# Substitutions in an antibody Fv modelled against cytochrome c

The target is a cytochrome c, a member of the heme-bearing family of electron carriers.

Target sequence: MLAIAVALSLGAGGRTPAAPSPRDRALLERGRMLVAYGSCNDCHTPGWRESDAFPAARWMTGTAIGFRGPWGTIYPTNVRLRFQQSTESDWLHEIATRAGHPPMKWTDLRALGLDDRRAIYRFIRSLGPAGAPAPRDVPPGREPATPYYDVNPQPAG

Starting Fv: VH: QVQLQESGPGLVKPSETLSVTCTVSGGSISSSYVAWGWIRQPPGKGLEWIGSIFGGEFTAYNPSLKSRVTISVDTSKNQFSLKLSSVTAADTAVYYCARRGYRTDTGDIYFIPRGFEHWGQGTLVTVSS VL: DIQMTQSPSTLSASVGDSVTITCRASQSVSYKLAWYQQKPGKAPKLLIYKASSLQSGVPSRFSGSGSGTEFTLTISSLQPDDFATYYCQQYSGFLATFGQGTKLEIK

Backbone model:
Amino acid sequence: MLAIAVALSLGAGGRTPAAPSPRDRALLERGRMLVAYGSCNDCHTPGWRESDAFPAARWMTGTAIGFRGPWGTIYPTNVRLRFQQSTESDWLHEIATRAGHPPMKWTDLRALGLDDRRAIYRFIRSLGPAGAPAPRDVPPGREPATPYYDVNPQPAG
Amino acid sequence: QVQLQESGPGLVKPSETLSVTCTVSGGSISSSYVAWGWIRQPPGKGLEWIGSIFGGEFTAYNPSLKSRVTISVDTSKNQFSLKLSSVTAADTAVYYCARRGYRTDTGDIYFIPRGFEHWGQGTLVTVSS
Amino acid sequence: DIQMTQSPSTLSASVGDSVTITCRASQSVSYKLAWYQQKPGKAPKLLIYKASSLQSGVPSRFSGSGSGTEFTLTISSLQPDDFATYYCQQYSGFLATFGQGTKLEIK
Repeated sequence: MLAIAVALSLGAGGRTPAAPSPRDRALLERGRMLVAYGSCNDCHTPGWRESDAFPAARWMTGTAIGFRGPWGTIYPTNVRLRFQQSTESDWLHEIATRAGHPPMKWTDLRALGLDDRRAIYRFIRSLGPAGAPAPRDVPPGREPATPYYDVNPQPAG
Repeated sequence: QVQLQESGPGLVKPSETLSVTCTVSGGSISSSYVAWGWIRQPPGKGLEWIGSIFGGEFTAYNPSLKSRVTISVDTSKNQFSLKLSSVTAADTAVYYCARRGYRTDTGDIYFIPRGFEHWGQGTLVTVSS
Repeated sequence: DIQMTQSPSTLSASVGDSVTITCRASQSVSYKLAWYQQKPGKAPKLLIYKASSLQSGVPSRFSGSGSGTEFTLTISSLQPDDFATYYCQQYSGFLATFGQGTKLEIK
């Protein structure tokens, strides 16, 4: 008798996973717009600076061209790979706390509301993994093995 | 053709809230691929970006004004509005609304970054006792 | 915050001259730089976007160049209609910043 009741419960409760809600779909579109508006592709999408007419499926895989300044040489990360290995909460925390270096604009991200920060994560996560990891950052005083843009020192004040 | 028209109070007393409205015609305020901005210009001075509302939903504000600024949308009237609280004489300016588009017309959505290509004529708001 | 500094603040020139206005960003704005023309009592008019792309209807004597932190607007063969104030504006993130302006006056 218990086995029949359990089987009927499981059968009656056997739903397909819920389709994304209208809110979930709207959040993905919002994330796509934020990535575009925030100019994230300028640095994080290979070839973007030469042509900005790429489909979203090609976005945000990072680049192997560095940005060299007083802090050393930093590389735009492959955010699609990073987001496969980190959570939305990790992303929200990183935005809230990370100082970073130019040209990455962490302060611009902090100007966004919380739902907007979530939308960026969910959109990039929805693209799935692609590409290879970006090169590791190079400390100050070491010559990078890759091409790089030379970032001018900022004038005082 | 998209057209923008500002309407505002002309005169606002110090410490009150300045409110300006932009009426949009020839296009929808709700378009997902448009940013609607507020820019001001004190008499004889340069342009200052106040804030933008993107896709009719999310906002970004000039950090120097953020604590006093709200931008909102009324889709039924195809309008977006600026409220600036606690005004002083320094807020006397011509207030412009403007539109920035960023997609192709092909139906495949590629971001083509642009500046503000459509502007209203501006409305002067004076803050004076 | 990204600050935009234009130079010169005022520029005098004659019809037929070529002039260059520069705009410097306090940090890289990539190629997300626009130029506007403004005449007294009128709204600004977009001239250039993406640092070097000419807006539809703008004469080809206007050109822009640069990337990163340093940008120029060049106006070749000045016409009487070109005497106005010019502004650069960065839009490389969610925030926007205008330069302080360059007034181009007739000599």

Numbering runs sequentially along each chain shown. The site centres on a target helix carrying Met33, Leu34 and Tyr37, with Ser39, Asp42, the Asp52–Pro55 loop and the Lys105–Leu112 stretch nearby. All structures and outcomes here are computed predictions, and none comes from an assay. Each mutant is built on and compared with the parent, meaning the best design so far.

## Light-chain Phe94Thr

Phe94, in CDR-L3, lies against the target's Leu34, Tyr37, Gly38, Asp108 and Leu112, and its backbone hydrogen-bonds to Asp108. The Phe94Thr form is predicted to grip the target far less tightly. No reliable pose emerges, probably because threonine is too small and polar to fill this largely hydrophobic pocket.

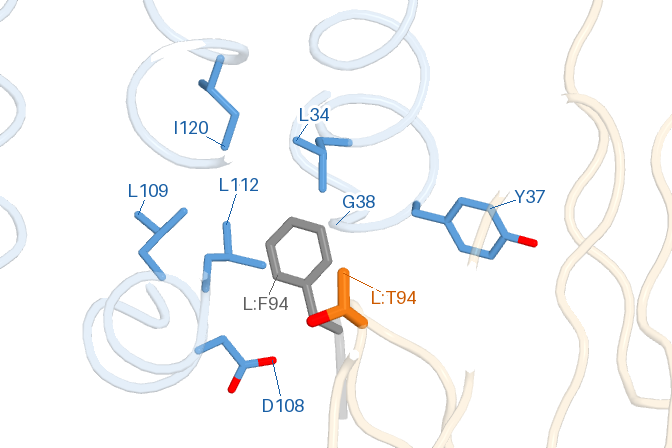
Light-chain Phe94Thr laid onto the parent's pose near Leu34, Tyr37 and Leu112, with the old side chain gray, the new one orange and target residues blue. Dashes in these pictures mark polar contacts in a single prediction; only those that persist from model to model count as bonds in the text.

## Heavy-chain Phe54Ile and Ile109Pro

Phe54, in CDR-H2, rests on the target's Tyr37, and Ile109, in CDR-H3, on its Arg32. Under these substitutions, the modelled interface becomes stronger. Ile54 touches both Met33 and Tyr37, while Pro109 makes no lasting contact. Heavy-chain Arg100 also gains a hydrogen bond to Tyr37, and light-chain Arg24 meets the target's Gln154. A branched side chain may fit the helix better, though this mutant cannot apportion the credit. Both substitutions pass into the parent.

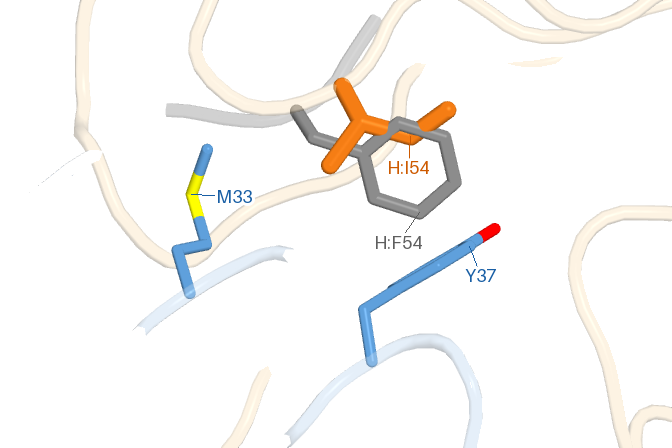
Heavy-chain Phe54Ile with the target's Met33 and Tyr37.

## Heavy-chain Ala60Asp

Ala60, in CDR-H2, only grazes the target's Ala111. With aspartate here, predicted binding is much looser, and the complex cannot be placed reliably. A carboxylate may be costly to bury beside such a nonpolar spot.

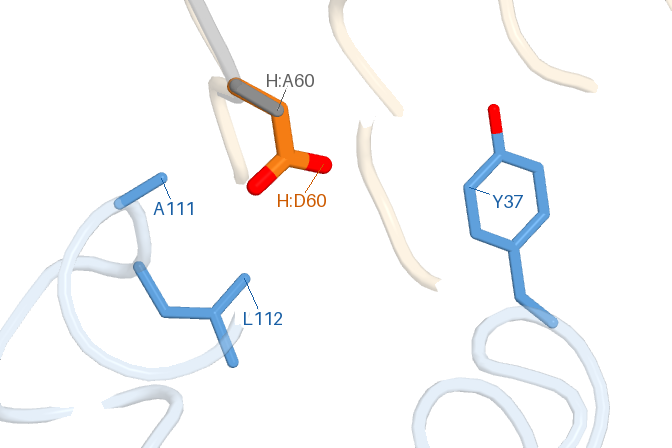
Heavy-chain Ala60Asp laid onto the parent's pose, with the target's Tyr37, Ala111 and Leu112.

## Light-chain Gly93Thr

Gly93, in CDR-L3, skims the target's Tyr37, Gly38, Ser39, Lys105 and Asp108. Should it become threonine, recognition is expected to deteriorate sharply. The mutant has no trustworthy pose. I suspect the loop runs too close to the target to admit a side chain, or needs a backbone conformation that favors glycine.

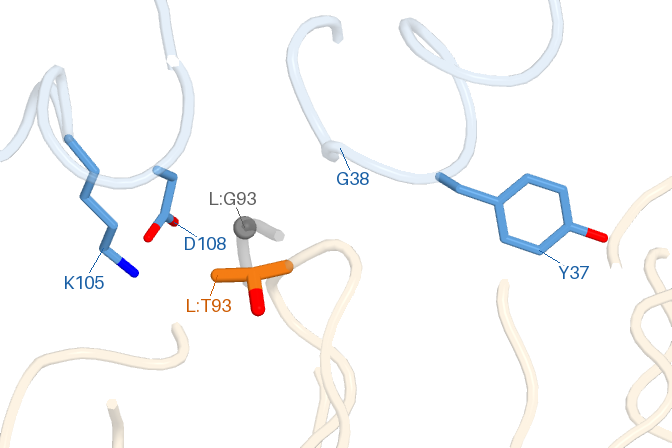
Light-chain Gly93Thr with the target's Tyr37, Gly38, Lys105 and Asp108.

## Heavy-chain Ala60Asn

Here the alanine that brushes the target's Ala111 becomes a neutral amide. The mutant should, by prediction, bind less tightly than the parent. Asn60 makes only glancing contact with the target's Leu112. The loss is smaller than with aspartate, suggesting that polar bulk is unwelcome and negative charge adds to the cost.

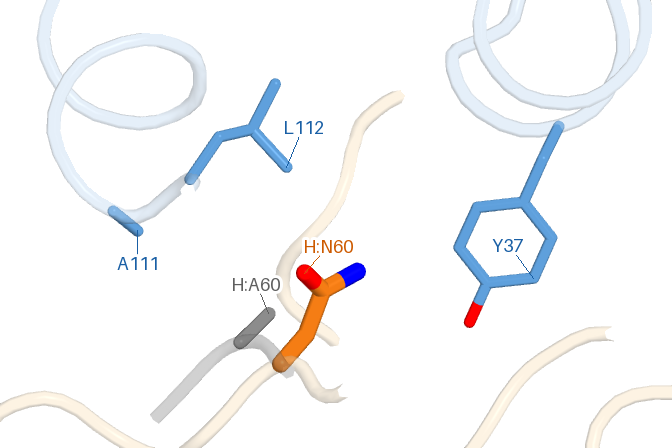
Heavy-chain Ala60Asn with the target's Tyr37, Ala111 and Leu112.

## Light-chain Phe94Arg

Arginine replaces the ring seated among the target's Leu34, Tyr37 and Leu112, next to Asp108. This form has a far weaker predicted grip and no dependable pose. Pairing with Asp108 might seem attractive, but it would probably not repay burying a charge among leucines.

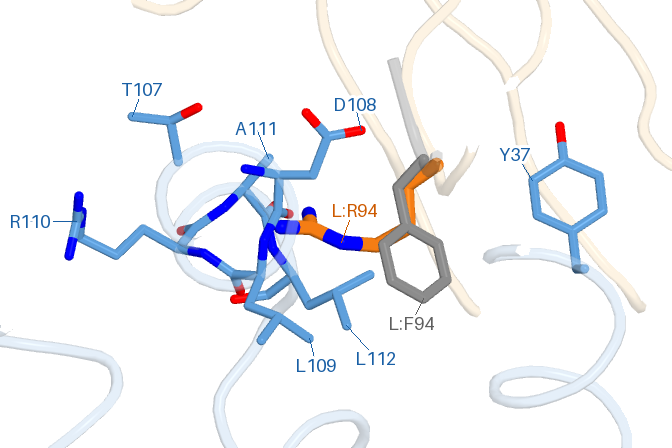
Light-chain Phe94Arg laid onto the parent's pose, with the target's Tyr37, Asp108 and Leu112.

## Heavy-chain Ser32Asp and light-chain Phe94Ile

Ser32, in CDR-H1, lightly touches the target's Met33, while Phe94 fills the pocket between Leu34 and Leu112. Under this pair, the computed interface becomes much weaker, with no settled pose. Isoleucine keeps the hydrophobicity but lacks the ring's reach. The new charge near Met33 could also be responsible.

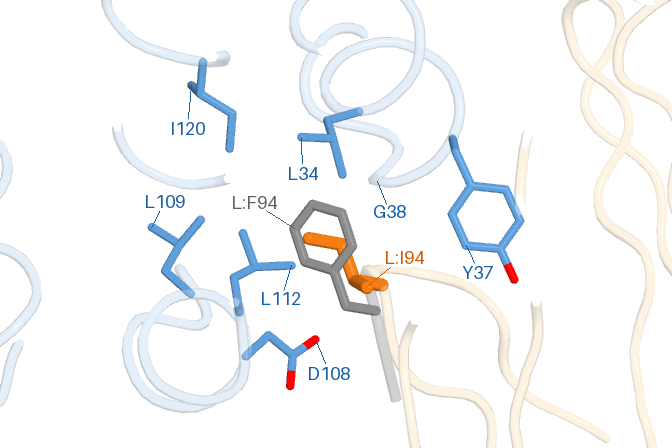
Light-chain Phe94Ile with the target's Leu34, Tyr37, Asp108 and Leu112.

## Light-chain Tyr31Arg and Leu95Val

Tyr31, in CDR-L1, hydrogen-bonds to the target's Asp42 and Trp48 and lies against Asp42 and Arg49. Leu95, in CDR-L3, contacts Asp108 and bonds to it through the backbone. This mutant is predicted to bind more loosely. Arg31 trades the tyrosine's contacts for a salt bridge to Asp52 and a hydrogen bond to the Arg49 backbone. Val95 still touches Asp108 but loses its hydrogen bond. The new salt bridge seems not to cover the combined losses.

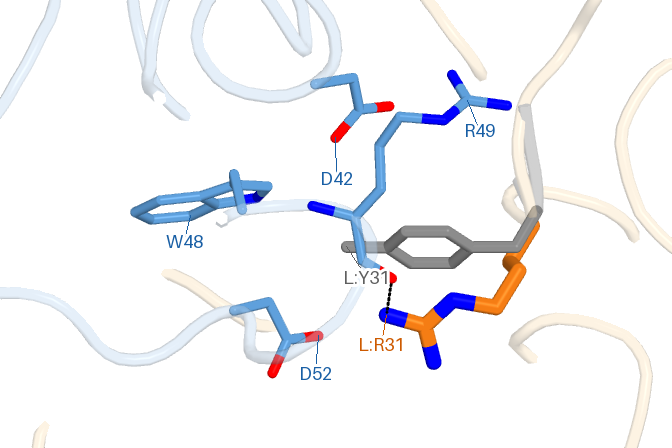
Light-chain Tyr31Arg with the target's Asp42, Trp48, Arg49 and Asp52.

## Heavy-chain Glu57Asp and light-chain Phe94Asn

Glu57, in CDR-H2, forms a salt bridge with the target's Arg30, and Phe94 sits against Leu34, Tyr37 and Leu112. Should both change, modelled recognition deteriorates severely, leaving no credible pose. The shorter acid may fall short of Arg30, but the earlier single substitutions at position 94 suggest that losing the ring would be enough.

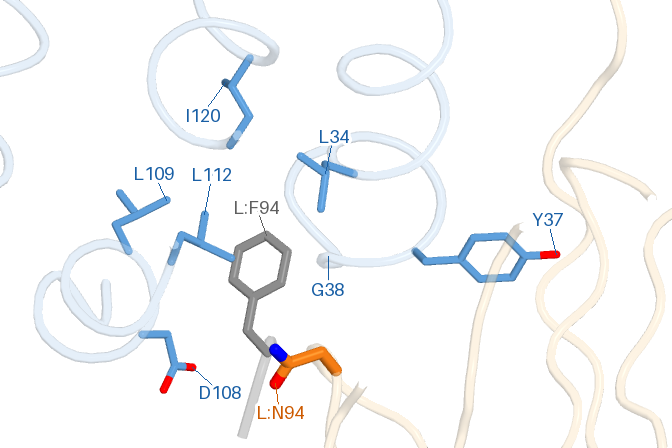
Light-chain Phe94Asn with the target's Leu34, Tyr37, Asp108 and Leu112.

## Heavy-chain Tyr110Ala and light-chain Gly93Glu

In the parent, Tyr110 of CDR-H3 just reaches the target's Ala53, and Gly93 runs close to Gly38, Lys105 and Asp108. The mutant is expected to bind far less tightly, and its placement is uncertain. Glutamate may crowd the interface and repel Asp108, although the tyrosine's loss cannot be assessed separately.

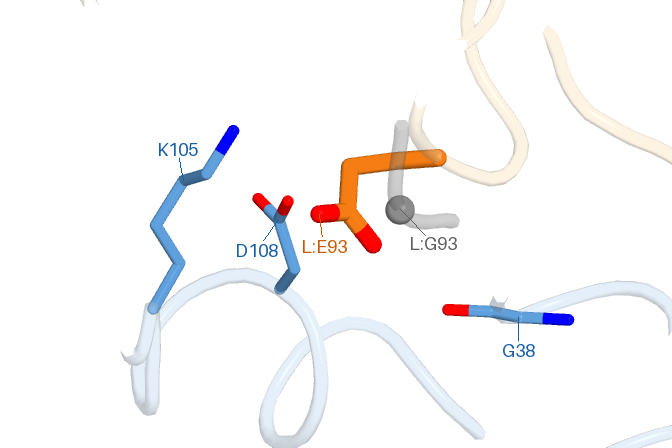
Light-chain Gly93Glu with the target's Gly38, Lys105 and Asp108.

## Light-chain Gly93Lys

The same glycine, skirting the target's Tyr37–Ser39, Lys105 and Asp108, now takes a positive charge. The Gly93Lys form grips far less tightly in the model, without a convincing pose. Neutral, acidic and basic replacements have all accompanied large losses, which points to space or backbone geometry more than charge.

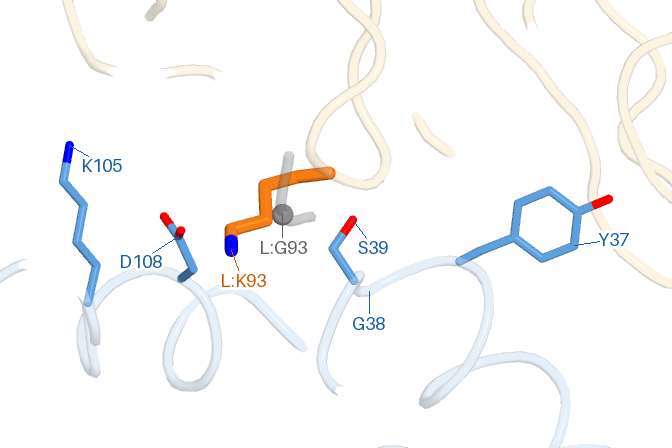
Light-chain Gly93Lys with the target's Tyr37, Gly38, Ser39, Lys105 and Asp108.

## Heavy-chain Phe111Tyr and light-chain Ser92Asn

Phe111, in CDR-H3, rests on the target's Ala36, and the backbone of Ser92, in CDR-L3, hydrogen-bonds to its Ser39. Under these substitutions, the predicted interface weakens. Tyr111 keeps Ala36, Asn92 and light-chain Gly93 both bond to Ser39, and light-chain Tyr31 leans on Trp48. However, light-chain Ile2 leaves Lys105 and Leu95 loses its bond to Asp108. CDR-L3 may have shifted, though either substitution could be the cause.

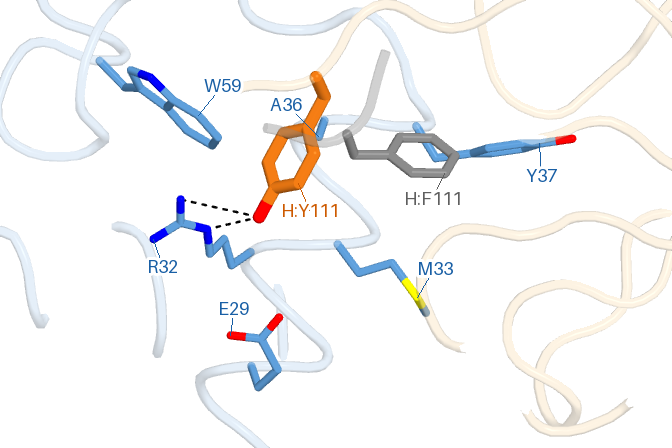
Heavy-chain Phe111Tyr with the target's Arg32, Met33, Ala36 and Tyr37.

## Light-chain Ser92Thr

This adds a methyl group to the serine whose backbone bonds to the target's Ser39. Computed binding is looser. Thr92 keeps that bond and touches Lys105, and heavy-chain Asp108 gains a salt bridge to the target's Arg32, while light-chain Tyr31 loses its hydrogen bond to Trp48. These mixed changes do not clearly explain the result.

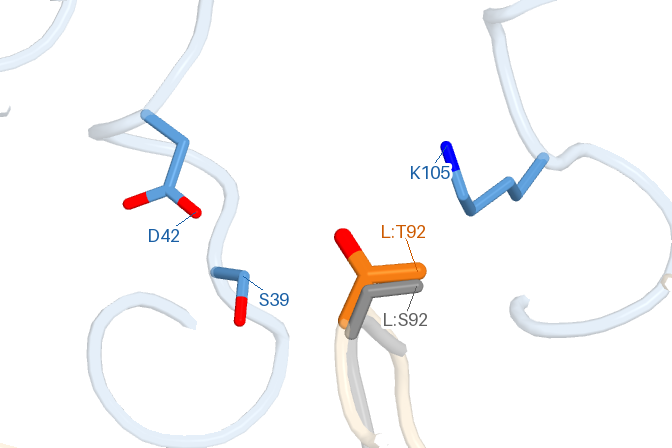
Light-chain Ser92Thr with the target's Ser39, Asp42 and Lys105.

## Light-chain Ser92Phe

The same serine, bonded to the target's Ser39, now gives way to an aromatic ring. With this substitution, recognition is predicted to improve. Phe92 lies against Ser39, Asp42 and Lys105, and its backbone bonds to Lys105, while light-chain Gly93 takes over the backbone bond to Ser39. The ring probably covers surface that serine, threonine and asparagine cannot, including the aliphatic stem of the lysine. This mutant becomes the parent.

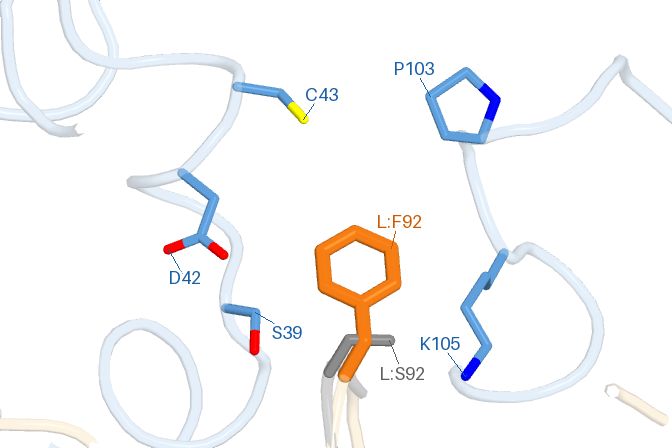
Light-chain Ser92Phe with the target's Ser39, Asp42, Pro103 and Lys105.

## Heavy-chain Ile54Ser

Ile54 spans the target's Met33 and Tyr37. The serine mutant is expected to bind far less tightly than the parent. Ser54 retains Tyr37 but loses Met33, and heavy-chain Tyr33 loses its hydrogen bond to the target's Glu29. Nonpolar bulk here apparently helps seat the heavy chain on the helix.

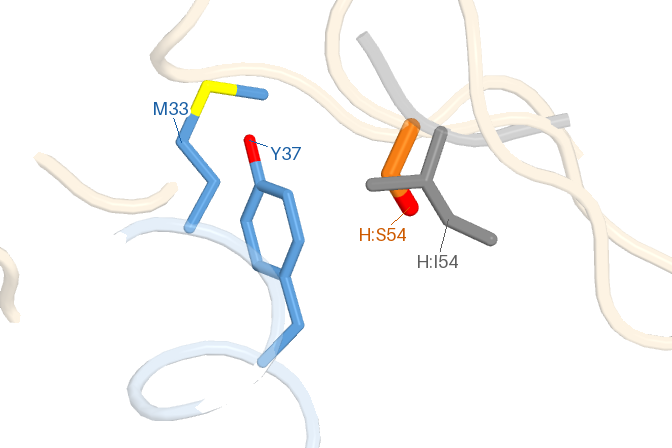
Heavy-chain Ile54Ser with the target's Met33 and Tyr37.

## Heavy-chain Pro109Ile

Pro109 has no persistent target contact, and this substitution restores the starting residue. The Pro109Ile form is predicted to grip less tightly, even though Ile109 regains the target's Arg32. Proline therefore contributes in its own right in this background, perhaps by restraining CDR-H3 in a useful shape.

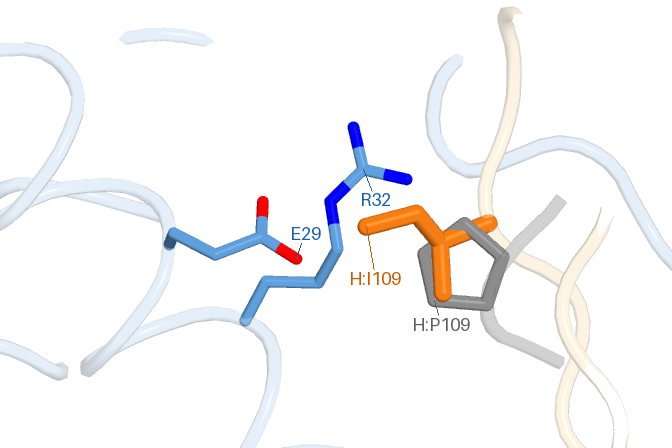
Heavy-chain Pro109Ile with the target's Glu29 and Arg32.

## The resulting design and what the target favors

The best design carries heavy-chain Phe54Ile and Ile109Pro with light-chain Ser92Phe. It is predicted to bind far better than the starting Fv, though its modelled interface is only moderately certain.

Final Fv: VH: QVQLQESGPGLVKPSETLSVTCTVSGGSISSSYVAWGWIRQPPGKGLEWIGSIIGGEFTAYNPSLKSRVTISVDTSKNQFSLKLSSVTAADTAVYYCARRGYRTDTGDPYFIPRGFEHWGQGTLVTVSS VL: DIQMTQSPSTLSASVGDSVTITCRASQSVSYKLAWYQQKPGKAPKLLIYKASSLQSGVPSRFSGSGSGTEFTLTISSLQPDDFATYYCQQYFGFLATFGQGTKLEIK

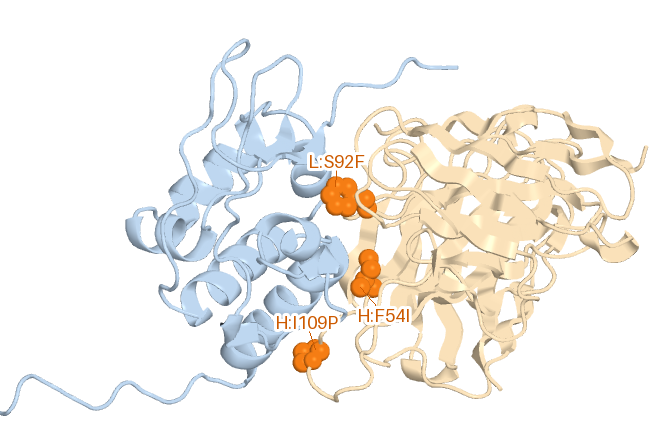
The whole final complex, with the target pale blue, the binder pale orange and side chains that differ from the start as orange spheres.

The predictions favor a particular CDR-L3: phenylalanine at light-chain 92 against the target's Ser39, Asp42 and Lys105, glycine at 93, and phenylalanine at 94 among Leu34, Tyr37 and Leu112. On the heavy chain, they favor a branched hydrophobic residue at 54 across Met33 and Tyr37, a small alanine at 60 and proline at 109.

Other contacts complete the modelled interface, though none was tested alone. Heavy-chain Phe58, Arg100, Tyr102 and Phe111 line the target helix, and Tyr110 covers the target's Ala53–Pro55. Light-chain Tyr31, Lys32 and Lys50 supply polar partners for Trp48, Asp42 and Asp52, respectively.

The predictions argue against adding a side chain at light-chain 93, giving up the ring at 94, or putting polar residues at heavy-chain 54 or 60. Here, a good fit and a suitable loop shape appear to matter more than an extra contact or salt bridge.